The target is a bacterial DUF669 domain-containing protein.

Target sequence: MNTNDEYYNQTFRLAGVTFDNPNGTSRQQLLEDIKCFRGSNGYDYKKGELTVNLVKYKFEDEDAIRVEVGISKDILGNISRKDLPFLLENYDYIHDIPNLDVYYGTPYGCSITVTFKNPDYIPPAPVVEEVAIEEPVITEPQNKEKSNNKTGFFSKLFKKK

Starting nanobody, numbered sequentially along the chain: QVQLVESGGGLVQAGGSLRLSCTASGRTSSIYQMAWFRQAPGKEREFLATVYWDNGFTYYMDSVKGRFTISRDKGKNTVYLQMDSLKPEDTAVYYCTADLWDSPFDEYWGQGTQVTVSS

Modelled complex:
Amino acid sequence: MNTNDEYYNQTFRLAGVTFDNPNGTSRQQLLEDIKCFRGSNGYDYKKGELTVNLVKYKFEDEDAIRVEVGISKDILGNISRKDLPFLLENYDYIHDIPNLDVYYGTPYGCSITVTFKNPDYIPPAPVVEEVAIEEPVITEPQNKEKSNNKTGFFSKLFKKK
Amino acid sequence: QVQLVESGGGLVQAGGSLRLSCTASGRTSSIYQMAWFRQAPGKEREFLATVYWDNGFTYYMDSVKGRFTISRDKGKNTVYLQMDSLKPEDTAVYYCTADLWDSPFDEYWGQGTQVTVSS
């Protein structure tokens, strides 16, 4: 992963969108229904009520990921062979799925945008403000010291959650 | 409809280098992702590396990470695989693939190019 941001997005084109589900549900019909209920050009997950999930499962004893939508958890498609290793390695870093797009076509295509937490992100250290009190020239012997001490944050304040 | 043509394969000594190229033609404005696979004799096809077309993000399988570098030239609709520190175990037919954004169909495949690494 070649980013230093705390979060990053990646968009994945779904595979298998022309098949019917085992329960007989047509994935093409699901895509059409999503397209017709949402705005000008397709489903906008950020604005809609449609829940989108990436679900791990076993296919012939191999790990795979499918995309499920809605309360009934209808399958729209699968993560392709090219995307699968990346998504499996980063599955625990999935933060959000802000977008699902359905493309006009015969047949329809579909993509999802996934937000990942960057596991290599190092947050910036908090700024430690120094409380410095400088006094004017002192004419008496004093043990006062110019304060350059930091008013410290302790490291436990850097922890998430 | 995308056609893919690989080139750059051949015979090379162990420890040597090769650069594969794959040029896409046809409906190239919809390219979402290109990738390299290989198939060694008697083995199943193995995914190696991919590049996402718009943002240039890459991913490598551990077997080639650090030795192989995938890159792209969007202007030429071409993906490259720079293969360094080649081993006899890298001997295979290498295939280029492409996926298109608005196509629900499977990826498009090239015909493959042979890479043979001698000891």

All structures and effects on binding described here are computational predictions, and none has been measured.

## Variant 1: F57Q

F57Q, in the binder's CDR2, is predicted to diminish binding sharply relative to the starting design. The original Phe57 only grazes target Met1 and Gln10, yet with glutamine the nanobody cannot be placed reliably on the target. Such light contacts do not explain so large a loss.

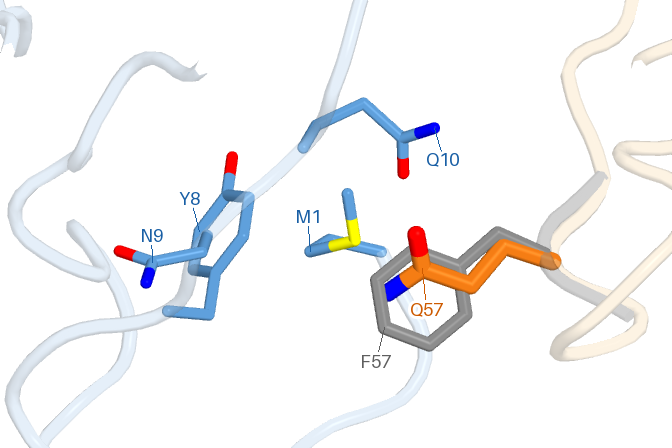
F57Q laid onto the earlier pose, with the old side chain gray, the new one orange, and target Met1, Tyr8, Asn9 and Gln10 blue. These views use one predicted model apiece and draw its polar contacts as dashes; a bond that most other predictions lack is treated as absent in the text.

## Variant 2: F57N

With F57N, the modelled interaction gets weaker than that of the starting design. Asparagine, like glutamine, replaces the aromatic ring with a polar amide and leaves the binding geometry uncertain. The ring's bulk or hydrophobicity may matter more than its contacts suggest.

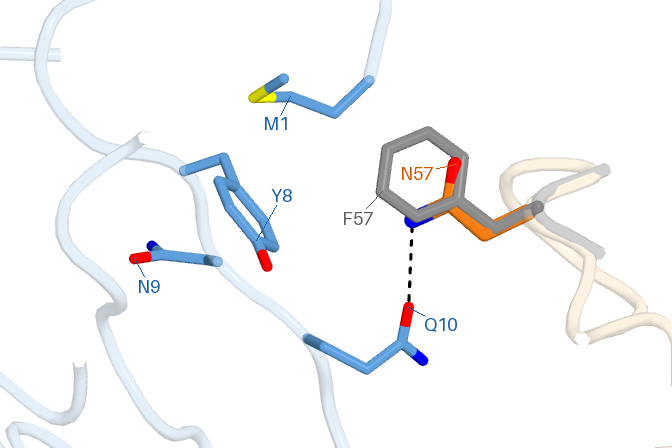
F57N beside target Met1, Tyr8, Asn9 and Gln10.

## Variant 3: Y52F

Y52F, also in CDR2, leaves predicted binding about the same. Binder Tyr52 rests against target Gln10 and hydrogen-bonds to Asp83. Phenylalanine gives up that bond, keeps Gln10 and adds target Phe12, while binder Trp101 loses touch with target Ser111. The new nonpolar contact may offset the losses. The mutation is not kept.

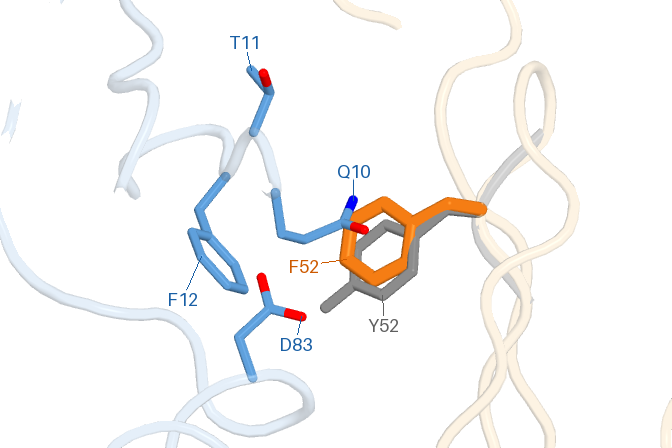
Y52F with target Gln10, Thr11, Phe12 and Asp83, the old binder laid onto the new pose.

## Variant 4: F57H

The modelled interaction becomes much weaker with F57H. No dependable arrangement of the complex emerges, so the fate of the light contacts with target Met1 and Gln10 is unknown. Histidine is aromatic but smaller and more polar than phenylalanine, which suggests that a flat ring alone is insufficient.

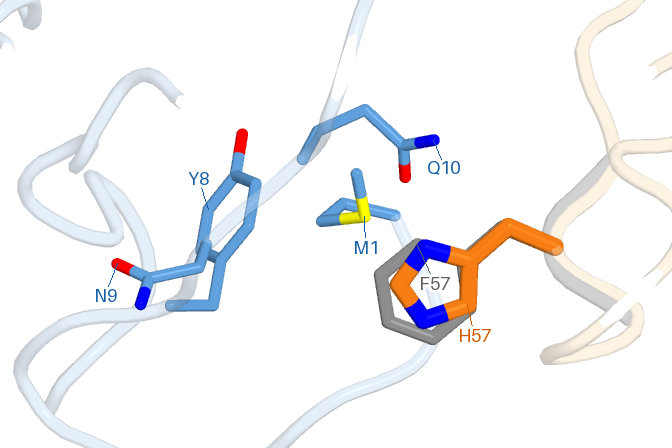
F57H laid onto the earlier pose, near target Met1, Tyr8, Asn9 and Gln10.

## Variant 5: Y59F

Y59F, in CDR2, is predicted to boost binding, and this variant becomes the best design so far. Binder Tyr59 lies against Pro85 and Phe86 on a target helix and hydrogen-bonds to Glu89. Phenylalanine keeps the proline and phenylalanine contacts and now simply rests against Glu89.

A hydrogen bond at a protein surface often earns little, because both partners must give up water to form it. The likely reading is that this patch chiefly rewards the nonpolar ring.

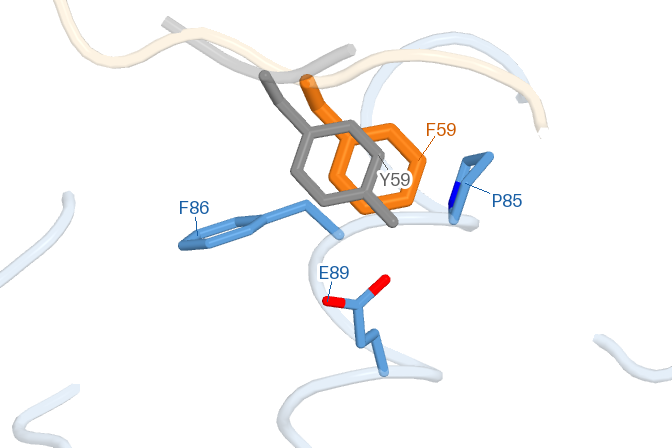
Y59F against target Pro85, Phe86 and Glu89.

## Variant 6: Y52F

Added to the Y59F design, Y52F is predicted to diminish binding greatly. Binder residue 52 again keeps target Gln10 and gains Phe12, but loses both its hydrogen bond and its packing with Asp83. This time the nanobody shifts. Its Phe57 reaches target Asn2, its Tyr32 leaves target Phe12, and its Glu107 loses a salt bridge to target Lys82.

A mutation that was neutral in one background is thus costly in another. Perhaps the Tyr52 hydroxyl becomes more important for holding the orientation once the hydroxyl at position 59 is gone.

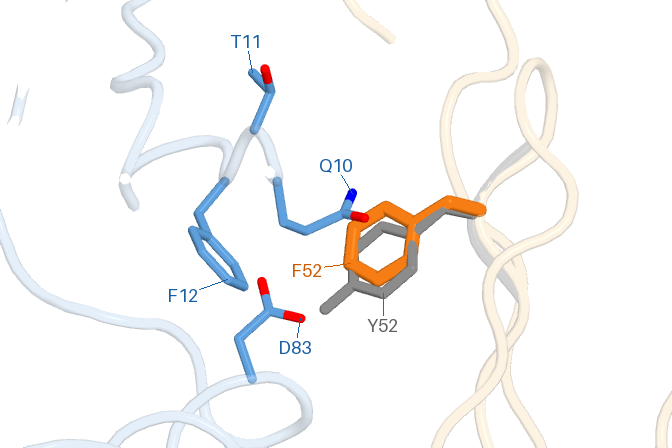
Y52F near target Gln10, Thr11, Phe12 and Asp83, with the old binder laid onto the new pose.

## Variant 7: F59H

F59H makes the modelled interaction far weaker than in the best design so far. Whereas binder Phe59 covers target Pro85, Phe86 and Glu89, the histidine variant has no trustworthy placement. A smaller, polar ring is probably a poor match for the hydrocarbon faces of proline and phenylalanine.

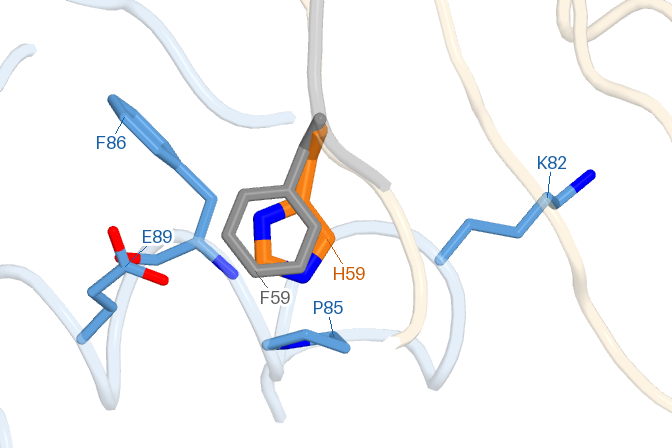
F59H laid onto the earlier pose, with target Lys82, Pro85, Phe86 and Glu89.

## Variant 8: F59R

Predicted binding falls steeply with F59R. Arginine could in principle pair with target Glu89, but the complex is too uncertain to show such a bridge. Trading the ring for a flexible, charged chain presumably sacrifices the fit against target Pro85 and Phe86.

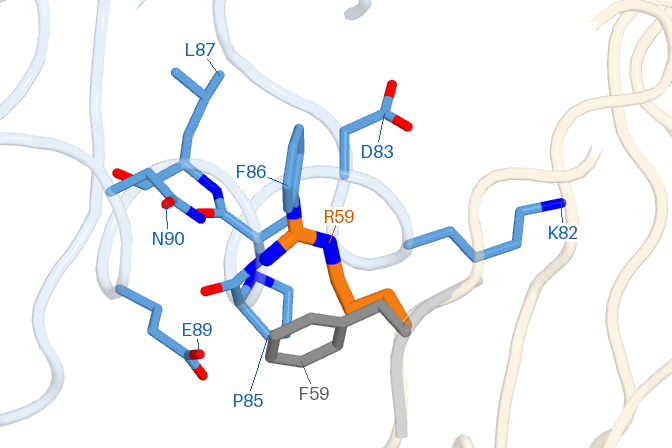
F59R laid onto the earlier pose, among target residues including Lys82, Pro85, Phe86 and Glu89.

## Variant 9: F59M

F59M is predicted to diminish binding severely. Methionine preserves nonpolar character, yet the ring's contacts with the target helix give way to an unresolved binding mode. Together with the other substitutions here, this suggests that the site needs the shape and rigidity of a six-membered ring as well as hydrophobicity.

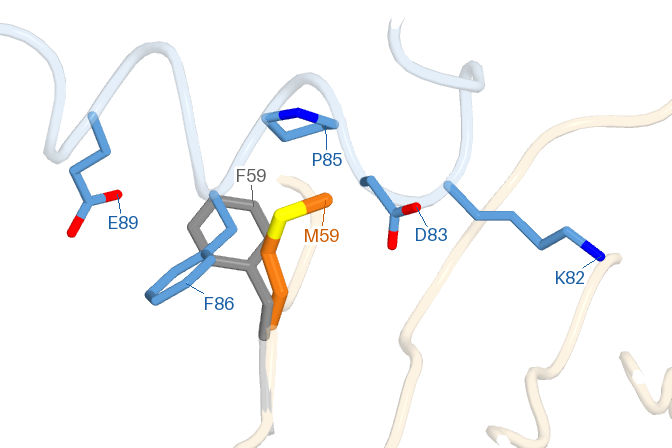
F59M laid onto the earlier pose, with target Lys82, Asp83, Pro85, Phe86 and Glu89.

## Variant 10: D99Q

With D99Q, in CDR3, the modelled interaction gets much weaker. Binder Asp99 forms salt bridges with target Arg13 and Lys82, linking separate stretches of the target chain. Glutamine is longer and uncharged, and the variant cannot be positioned with confidence. The lost charge pairing is the most plausible cause.

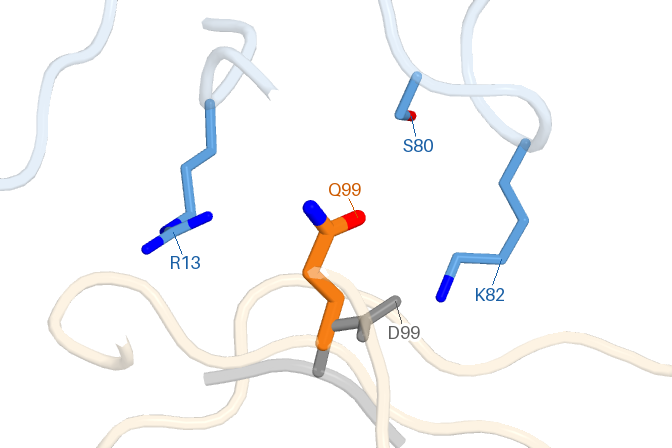
D99Q with target Arg13, Ser80 and Lys82.

## Variant 11: Y32F

Y32F, in CDR1, is predicted to diminish binding. Binder Tyr32 sits against target Phe12 and Arg13 and hydrogen-bonds to the Arg13 backbone and to Asp83. Phenylalanine retains only the packing with Arg13, and binder Tyr52 also loses its packing with target Asp83. Unlike the hydroxyl at position 59, this one appears to anchor the binder, tying it to both a strand and a helix.

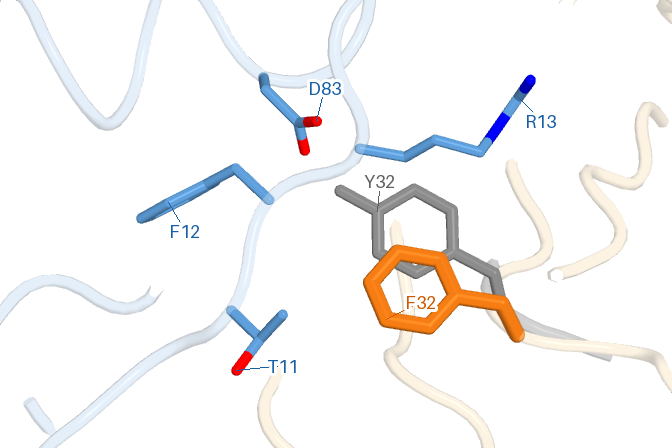
Y32F among target Thr11, Phe12, Arg13 and Asp83.

## Variant 12: F57E

A large drop in predicted binding follows F57E. In the best design so far, still the Y59F variant, binder Phe57 lies against target Met1, Tyr8 and Gln10. With glutamate, no reliable complex is obtained. A carboxylate is costly to withdraw from water, and the result fits the apparent preference for a nonpolar ring here.

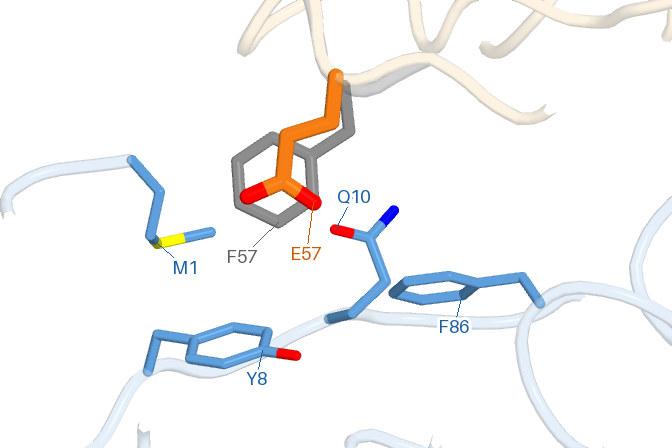
F57E laid onto the earlier pose, near target Met1, Tyr8, Gln10 and Phe86.

## Variant 13: F105E

F105E, in CDR3, is predicted to boost binding greatly, making Y59F+F105E the best design so far. Binder Phe105 contacts Thr18 and Pro107 in target loops, whereas glutamate keeps only Thr18. The gains appear in CDR2, where Tyr52 meets target Phe86 and Phe57 meets target Asn2 and Thr3.

Glutamate forms no salt bridge, so its own contacts do not account for the improvement. One possibility is that a water-compatible side chain suits this position and lets the rest of the nanobody settle more closely.

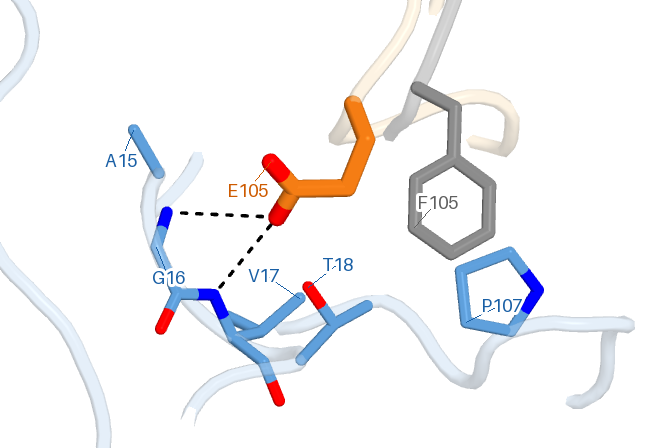
F105E beside target Ala15, Gly16, Val17, Thr18 and Pro107.

## Variant 14: D106E

The modelled interaction is essentially unchanged by D106E, in CDR3. Aspartate and glutamate alike only brush target Arg13. New hydrogen bonds join the backbone of binder Trp101 to target Tyr103, and binder Glu105 to the backbone of target Thr18, but bring no evident benefit. Lengthening this peripheral acid seems to matter little, and Asp106 stays.

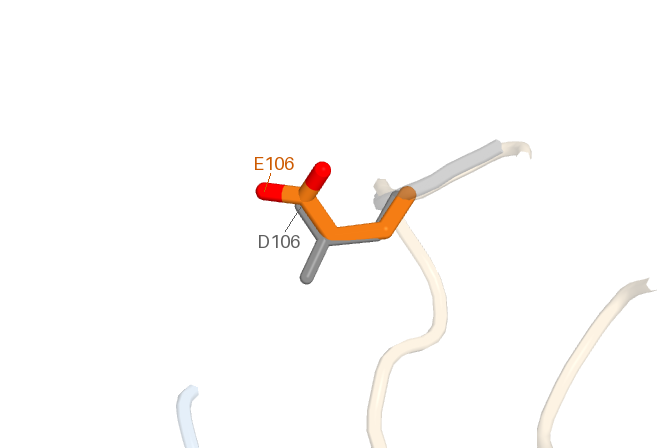
D106E, with no target residue near enough to be drawn.

## Variant 15: Y32F

On the Y59F+F105E background, Y32F makes the modelled interaction much weaker. Binder residue 32 again loses its hydrogen bonds to target Asp83 and the Arg13 backbone, along with its packing against Phe12 and Asp83.

Other contacts rearrange. Binder Phe57 exchanges target Thr3 and Tyr8 for Gln10 and Phe86, binder Tyr52 leaves target Phe86, and binder Ala35 meets target Lys82. A loss in both backgrounds strengthens the inference that the Tyr32 hydroxyl helps organize the interface.

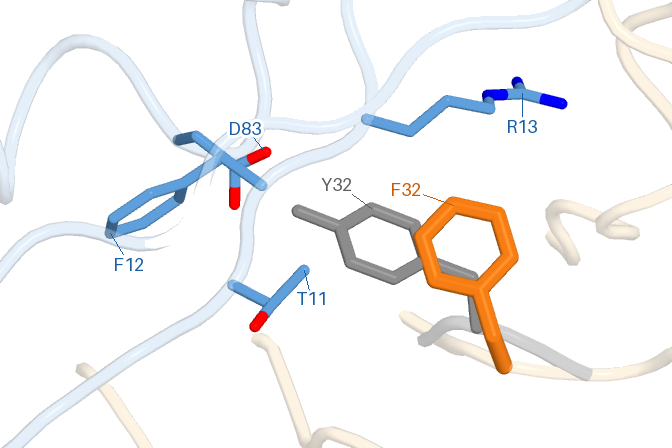
Y32F with target Thr11, Phe12, Arg13 and Asp83.

## Variant 16: E107I

E107I, in CDR3, is predicted to diminish binding. Binder Glu107 forms salt bridges with target Arg81 and Lys82 in the starting design, but in the best design so far it only skims Lys82, as does isoleucine. The visible change is that binder Thr97 stops packing against that lysine. The acid may help through longer-range attraction to this basic patch.

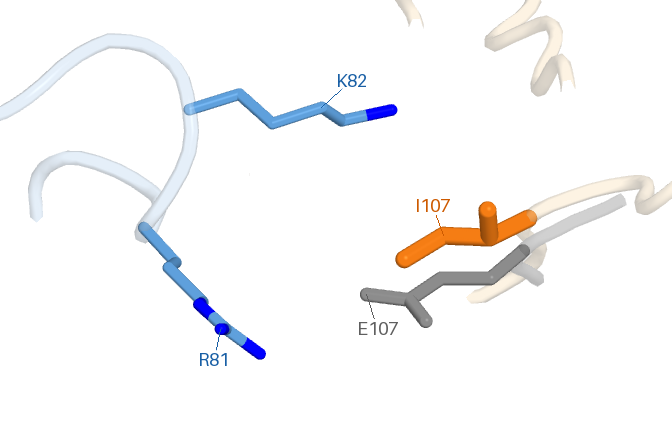
E107I near target Arg81 and Lys82.

## What the target wants

The best design overall is Y59F+F105E, with a confidently modelled interface and much stronger predicted binding than the start.

Final sequence: QVQLVESGGGLVQAGGSLRLSCTASGRTSSIYQMAWFRQAPGKEREFLATVYWDNGFTFYMDSVKGRFTISRDKGKNTVYLQMDSLKPEDTAVYYCTADLWDSPEDEYWGQGTQVTVSS

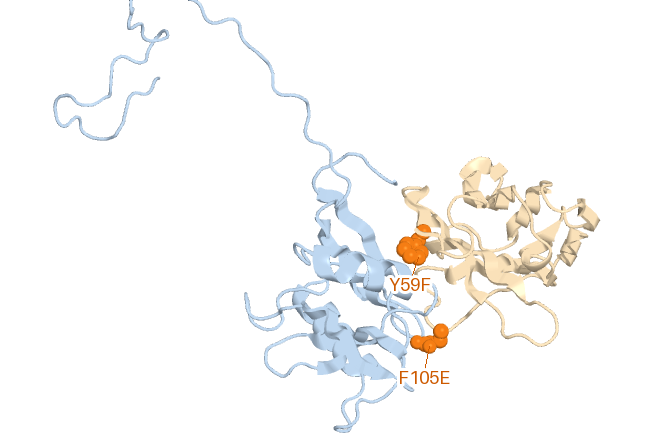
The whole final complex, with the target pale blue, the binder pale orange and the side chains that differ from the start as orange spheres.

The predictions favor a polar core built around target Arg13, Lys82 and Asp83. Binder position 99 needs an acid to pair with the basic residues, while tyrosines at 32 and 52 supply hydrogen bonds to Asp83. Backbone hydrogen bonds from CDR3 to target Arg13, and framework Phe37 and Phe47 against target Lys82, support this core, although no variant tests them.

Around the core, the predictions favor phenylalanine at binder position 59, against target Pro85 and Phe86, and at 57, against the target's N-terminal segment. They prefer glutamate to phenylalanine at 105 and to isoleucine at 107.

They argue against polar replacements at 57, against histidine, arginine or methionine at 59, and against neutralizing Asp99. Each tyrosine hydroxyl has to be judged in context: removing it is predicted to help at 59, to hurt at 32, and to hurt at 52 once Phe59 is in place.